Side-chain substitutions in a nanobody directed at YtxJ

The target is the bacillithiol system redox-active protein YtxJ from Bacteroidota, possibly a single domain of it: MNTTPLEKQDQLEEIKSAQGYSVIFKHNTTCPISKNRRANFEKNVELLPQGTAIYFLDLLSYREISDAIATSFDVKHESPQLLLIKDGACTFHQSLYDISAEDTAGAIRSN

The starting binder is a 112-residue nanobody (VHH): EVQLVESGGGLVQAGGSLRLSCVASGITISTAYLAWYRQPPGNERDWVATIARGEIFYADSVKGRFTVSRDNAKNTLYLQMNSLEPEDTATYYCWDIGRDIWGQGTLVTVSS

Computed backbone of the complex, before any changes:
Amino acid sequence: MNTTPLEKQDQLEEIKSAQGYSVIFKHNTTCPISKNRRANFEKNVELLPQGTAIYFLDLLSYREISDAIATSFDVKHESPQLLLIKDGACTFHQSLYDISAEDTAGAIRSN
Amino acid sequence: EVQLVESGGGLVQAGGSLRLSCVASGITISTAYLAWYRQPPGNERDWVATIARGEIFYADSVKGRFTVSRDNAKNTLYLQMNSLEPEDTATYYCWDIGRDIWGQGTLVTVSS
Repeated sequence: MNTTPLEKQDQLEEIKSAQGYSVIFKHNTTCPISKNRRANFEKNVELLPQGTAIYFLDLLSYREISDAIATSFDVKHESPQLLLIKDGACTFHQSLYDISAEDTAGAIRSN
Repeated sequence: EVQLVESGGGLVQAGGSLRLSCVASGITISTAYLAWYRQPPGNERDWVATIARGEIFYADSVKGRFTVSRDNAKNTLYLQMNSLEPEDTATYYCWDIGRDIWGQGTLVTVSS
């Protein structure tokens, strides 16, 4: 399963208009907690259905995109944070040590 | 509203010591996930130390010289910096990890 850096506002527009599920994972790439949560998520990414788009956002470099995410999906910003997007809306989100690929896969299947 | 305010920076000679403070309001410091970062002049912010779930982690460059502690009654996080070197010169920031909220920073200058 391929992952994409989220570095441009145009990518956020693609996520908003996508018909399938997209995962946005926001993190401070220099933080040991965020590194641990990303590694745990990536280790288990195959639990997600094929075709799920996965984006990683570096909060130190792309604060403006993170602000746009919070506004667009009406989800309070936290760090690290995972958001699941479907049909322009956030259907599921988790933060910090709660972030789980298993829970995210379950949220996709429950829809 | 969550606010973090750093203080205690200043000019110090190499080999000296400083203690930085980060006073928090709007959160309970004893349960927060917090970090110290520093930004050397003209460079990116570098991780210094993290305190989370009772554990404290340090960057290799400061290990053994810097110590994180907190005073829960004062809602304050401390960074004790010993054996300071010119390369420790930076603006030091306190960061609330989960809320992604930064203080405004305090400048530390270490002269040779």

The site comprises target loop residues N28, T30, C31, L59, L60, H77, E78, S79, L96 and Y97, helical residues P32, I33 and R63, and strand residue S95. Numbering is sequential along each chain and follows no antibody scheme. All structures and effects on binding described here are inferred by computation, not observed. Each variant is made from, and compared with, the best design so far, initially the starting nanobody.

(1) R99H replaces a CDR3 arginine with a shorter, mostly neutral ring. The starting nanobody has no reliable placement on the target, so its residues have no assignable contacts. Predicted affinity is lower, and the substitution is dropped. The variant is also unplaced, leaving the cause unclear.

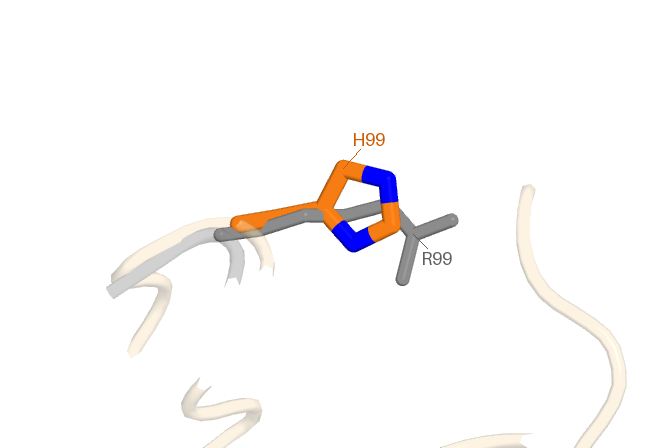
R99H, with the earlier binder overlaid on the new pose and no target residue near enough to draw; close-ups show old side chains in gray, new ones in orange and target residues in blue. In every panel, a dashed line is a polar contact in that particular model; the discussion ignores those that don't recur across predictions.

(2) R53L/D100L exchanges two charged residues, in CDR2 and CDR3, for leucines; neither has known partners. The pair is predicted to diminish binding and is set aside. No dependable pose emerges, and the two effects cannot be separated.

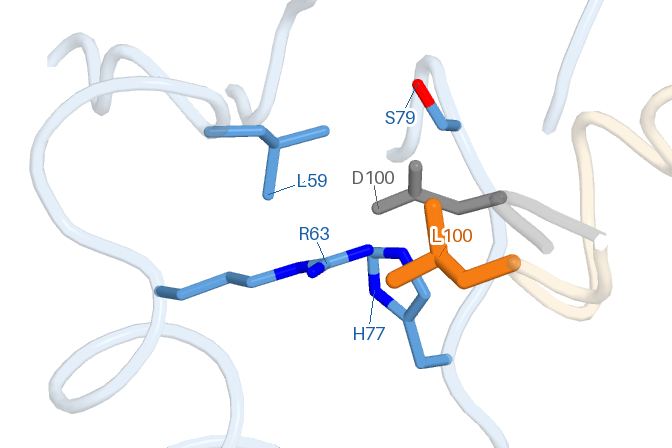
D100L with target L59, R63, H77 and S79.

(3) G98Y puts an aromatic ring on a CDR3 glycine with no defined contacts. Predicted affinity falls, so glycine stays. The binding geometry remains uncertain and offers no explanation.

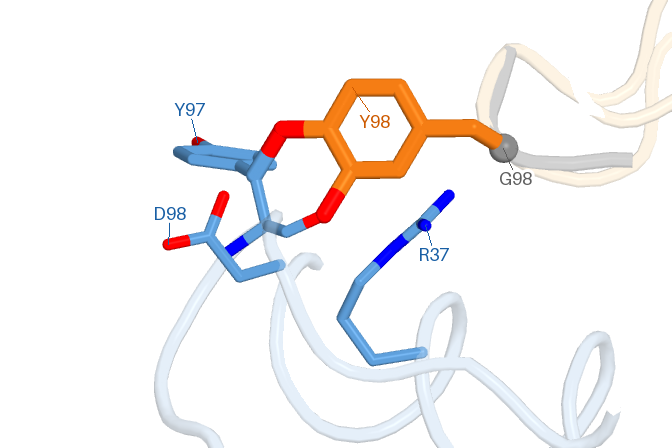
G98Y with target R37, Y97 and D98, the earlier binder overlaid on the new pose.

(4) D100S trades the CDR3 carboxylate, whose partners are unknown, for a small hydroxyl group. This is predicted to diminish binding, and aspartate is retained. The charge may matter, but the variant gives no trustworthy complex in which to check.

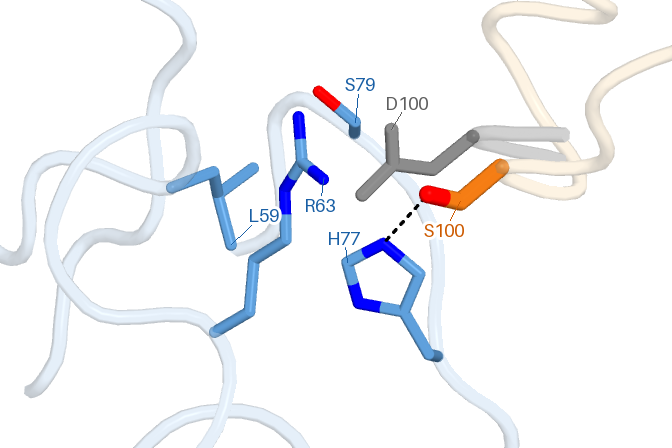
D100S with target L59, R63, H77 and S79.

(5) G98R gives the CDR3 glycine, again without defined contacts, a long cationic side chain. It is predicted to boost binding greatly and becomes the best design so far. The nanobody now adopts a credible pose: R98 lies against target E78 and L96, forms a salt bridge with E78, and makes a main-chain hydrogen bond to the backbone of S79. Arginine plausibly suits this mixed surface by combining an aliphatic stem with a charged tip, while replacing glycine may also steady the loop.

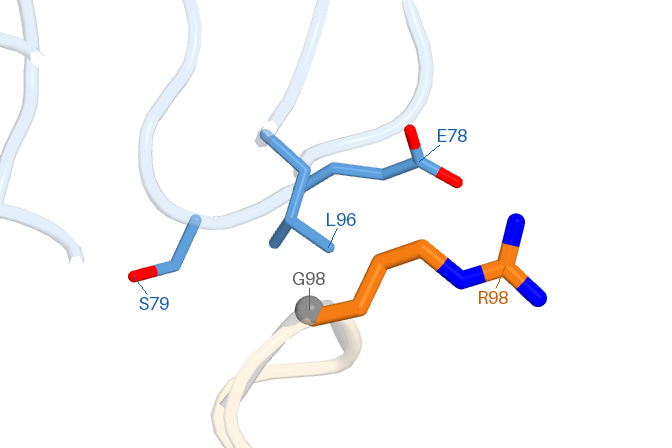
G98R with target E78, S79 and L96.

(6) T50W enlarges a CDR2 threonine that grazes target P32 and I33. Predicted affinity is much lower, and threonine is kept. The pose is no longer reliable, perhaps because the indole cannot fit so close to the target helix.

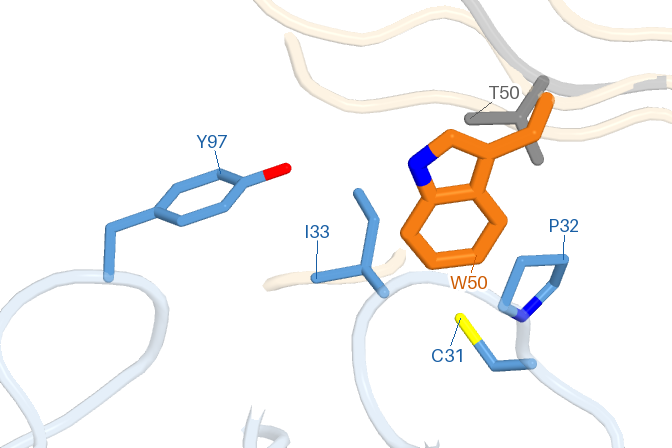
T50W overlaid on the earlier pose, with target C31, P32, I33 and Y97.

(7) Y33R replaces the CDR1 tyrosine that rests on target L96 and Y97. The substitution is predicted to diminish binding sharply and is discarded. The complex becomes uncertain; a charged group is probably a poor match for these largely nonpolar neighbours.

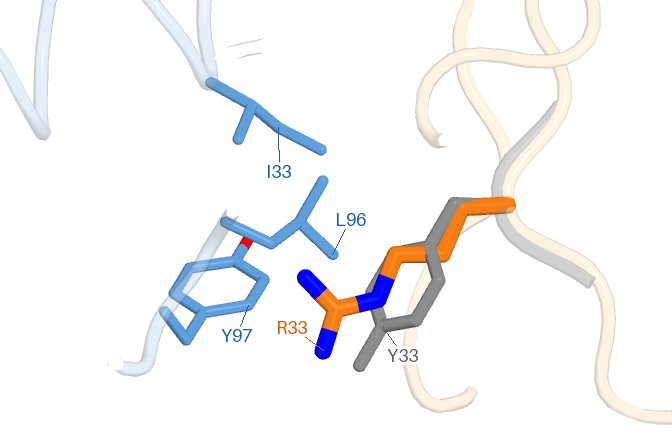
Y33R overlaid on the earlier pose, with target I33, L96 and Y97.

(8) Y33I puts a branched aliphatic residue in place of the same ring beside target L96 and Y97. Predicted affinity is again far lower, so tyrosine remains. With no convincing placement for the variant, hydrophobicity alone seems insufficient here, and shape may count.

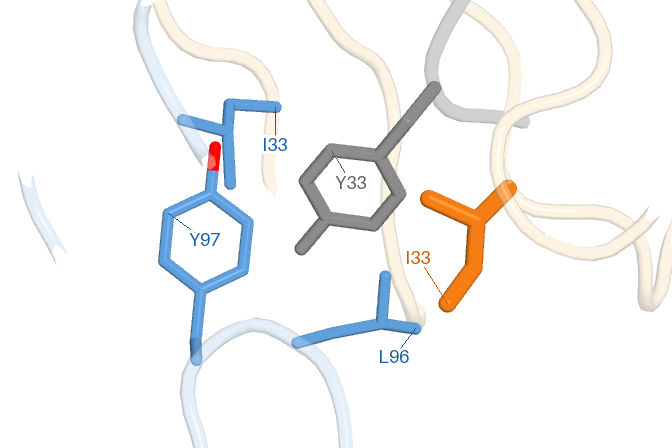
Binder Y33I with target I33, L96 and Y97.

(9) I97K alters a CDR3 isoleucine that sits against target C31. A large drop in affinity is predicted, and the variant is abandoned. It cannot be positioned with confidence, possibly because lysine brings an unpaired charge into a nonpolar contact.

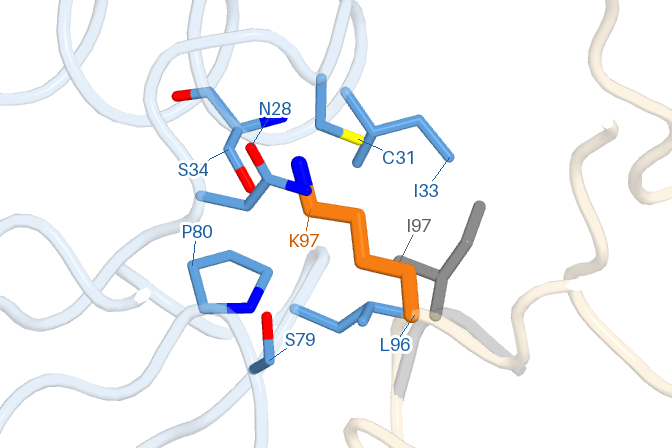
I97K overlaid on the earlier pose, with target N28, C31, I33, S34, S79, P80 and L96.

(10) D100A removes a carboxylate that, in the current pose, forms a salt bridge with target R63 and a hydrogen bond with H77, while the residue nestles against H77 and S79. Predicted affinity is much lower, and aspartate stays. The defined pose disappears, consistent with a methyl group being unable to supply either polar interaction.

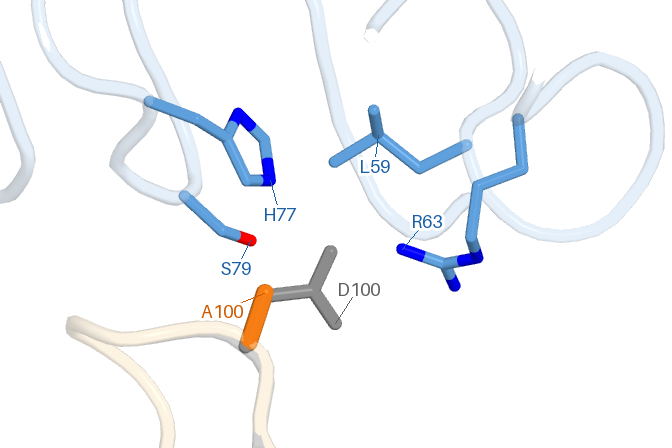
D100A overlaid on the earlier pose, with target L59, R63, H77 and S79.

(11) F57L shrinks a CDR2 phenylalanine that has no persistent contact with the target. It is predicted to boost binding substantially and joins G98R in the best design so far. L57 only brushes target P32, while binder T50 now packs against target I33. The smaller residue may let CDR2 settle closer to the helix, although these modest contacts do not fully explain so large a gain.

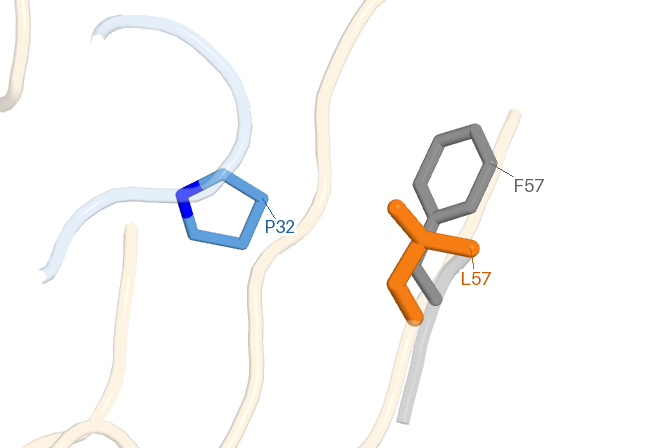
F57L with target P32.

(12) R98V shortens the arginine that contacts target E78 and L96, pairs with the E78 charge and bonds to the S79 backbone. Predicted affinity is far lower, and arginine is retained. V98 preserves the packing partners and backbone bond, and binder W102 gains contact with target L60, but the salt bridge is gone. The cost could reflect that loss, valine's short, beta-branched shape, or both.

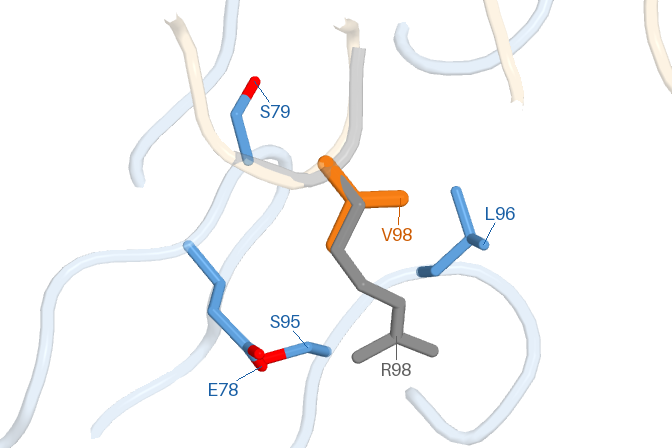
R98V with target E78, S79, S95 and L96.

(13) Y33P/R98L changes both the tyrosine lying on target L96 and Y97 and the arginine engaging E78, S79 and L96. Predicted affinity is higher, and both substitutions enter the best design so far, alongside F57L. P33 makes only glancing contact with target L96, and binder T50 loses its packing on target I33. L98 keeps the contacts with E78 and L96 and the backbone bond to S79, so the salt bridge is dispensable in this combination. Leucine may mimic arginine's stem better than valine does, and proline may stiffen CDR1, but neither can be credited individually.

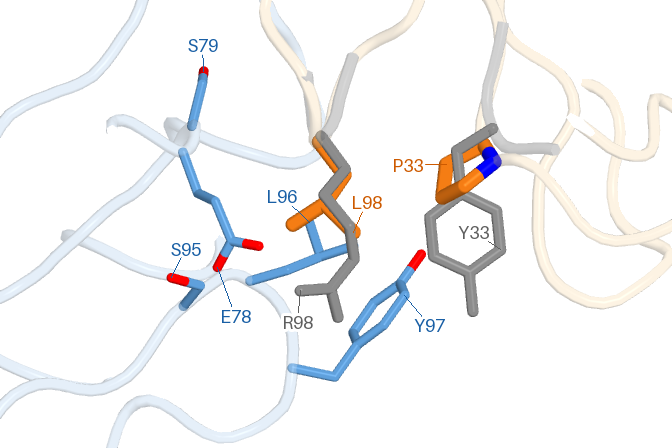
Y33P/R98L with target E78, S79, S95, L96 and Y97.

(14) P33I replaces the proline at the edge of target L96. This is predicted to diminish binding, so proline is kept. Binder I33 leans on target Y97, and binder T50 regains its packing on target I33. These added contacts do not explain the decline; proline's compactness or backbone restraint may be worth more.

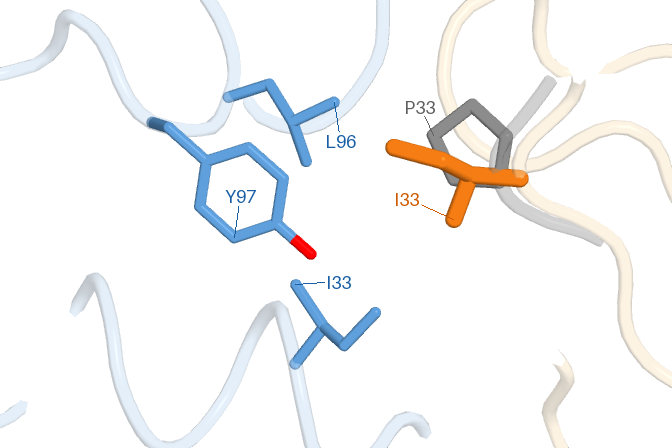
Binder P33I with target I33, L96 and Y97.

(15) D100N converts to an amide the carboxylate that pairs with target R63, hydrogen-bonds to H77 and lies against H77 and S79. The substitution is predicted to diminish binding severely and is not adopted. The pose becomes unreliable. Because asparagine nearly matches aspartate in size, the negative charge is probably what matters, in keeping with the serine and alanine variants.

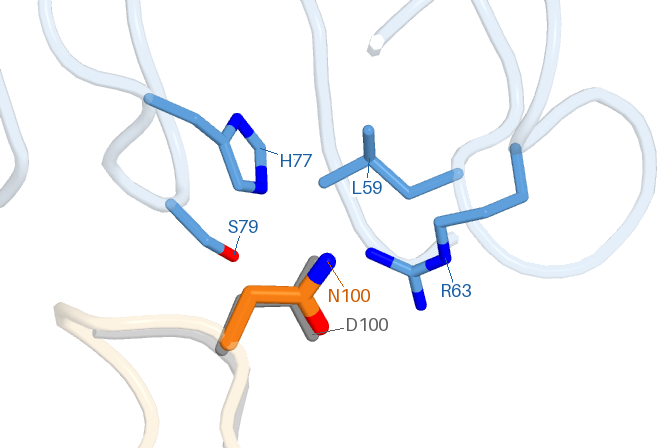
D100N overlaid on the earlier pose, with target L59, R63, H77 and S79.

(16) R99Y replaces a CDR3 arginine that just skims target H77. Predicted affinity is essentially unchanged, and the best design so far keeps arginine. Y99 rests on target K76 instead, suggesting a peripheral position where one minor contact can stand in for another.

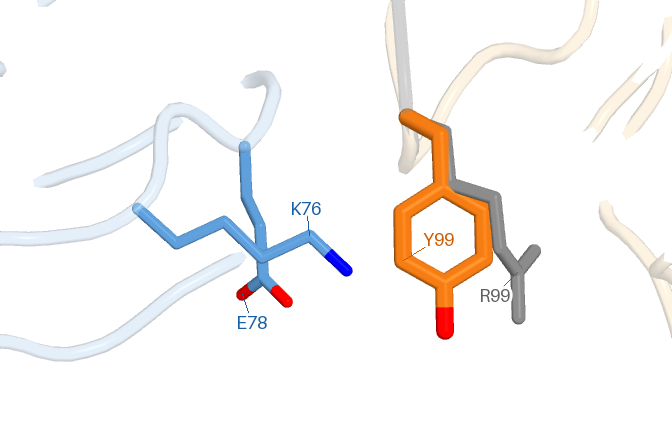
R99Y with target K76 and E78.

The best design overall is variant 13, which differs from the start by Y33P/F57L/G98L and has a confidently modelled interface and much higher predicted affinity: EVQLVESGGGLVQAGGSLRLSCVASGITISTAPLAWYRQPPGNERDWVATIARGEILYADSVKGRFTVSRDNAKNTLYLQMNSLEPEDTATYYCWDILRDIWGQGTLVTVSS

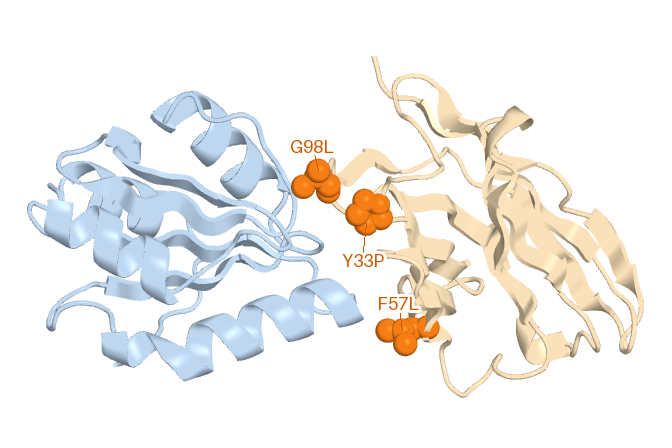
The final complex, with the target in pale blue, the binder in pale orange and side chains that differ from the start as orange spheres.

The predictions favor an interface carried by CDR3. Binder position 100 calls for aspartate, facing target R63 and H77. Position 97 suits a nonpolar isoleucine against target C31, with a backbone hydrogen bond to S79. Position 98 also bonds to S79 and appears to need a side chain that extends across target E78 and L96: arginine, or leucine when accompanied by P33. Around this core, binder Y37 hydrogen-bonds to target N28, T30 and the C31 backbone, W47 covers P32, W95 meets N28 and C31, and R53 lies on Y97, although none of these is tested alone.

Near the target helix, the predictions favor modest bulk, with binder T50 and L57 preferred to tryptophan and phenylalanine, respectively. Binder position 33 accommodates tyrosine with R98 or proline with L98, and position 99 accepts arginine or tyrosine. They argue against neutralizing D100, placing a positive charge at binder position 33 or 97, isoleucine at 33, and valine or tyrosine at 98.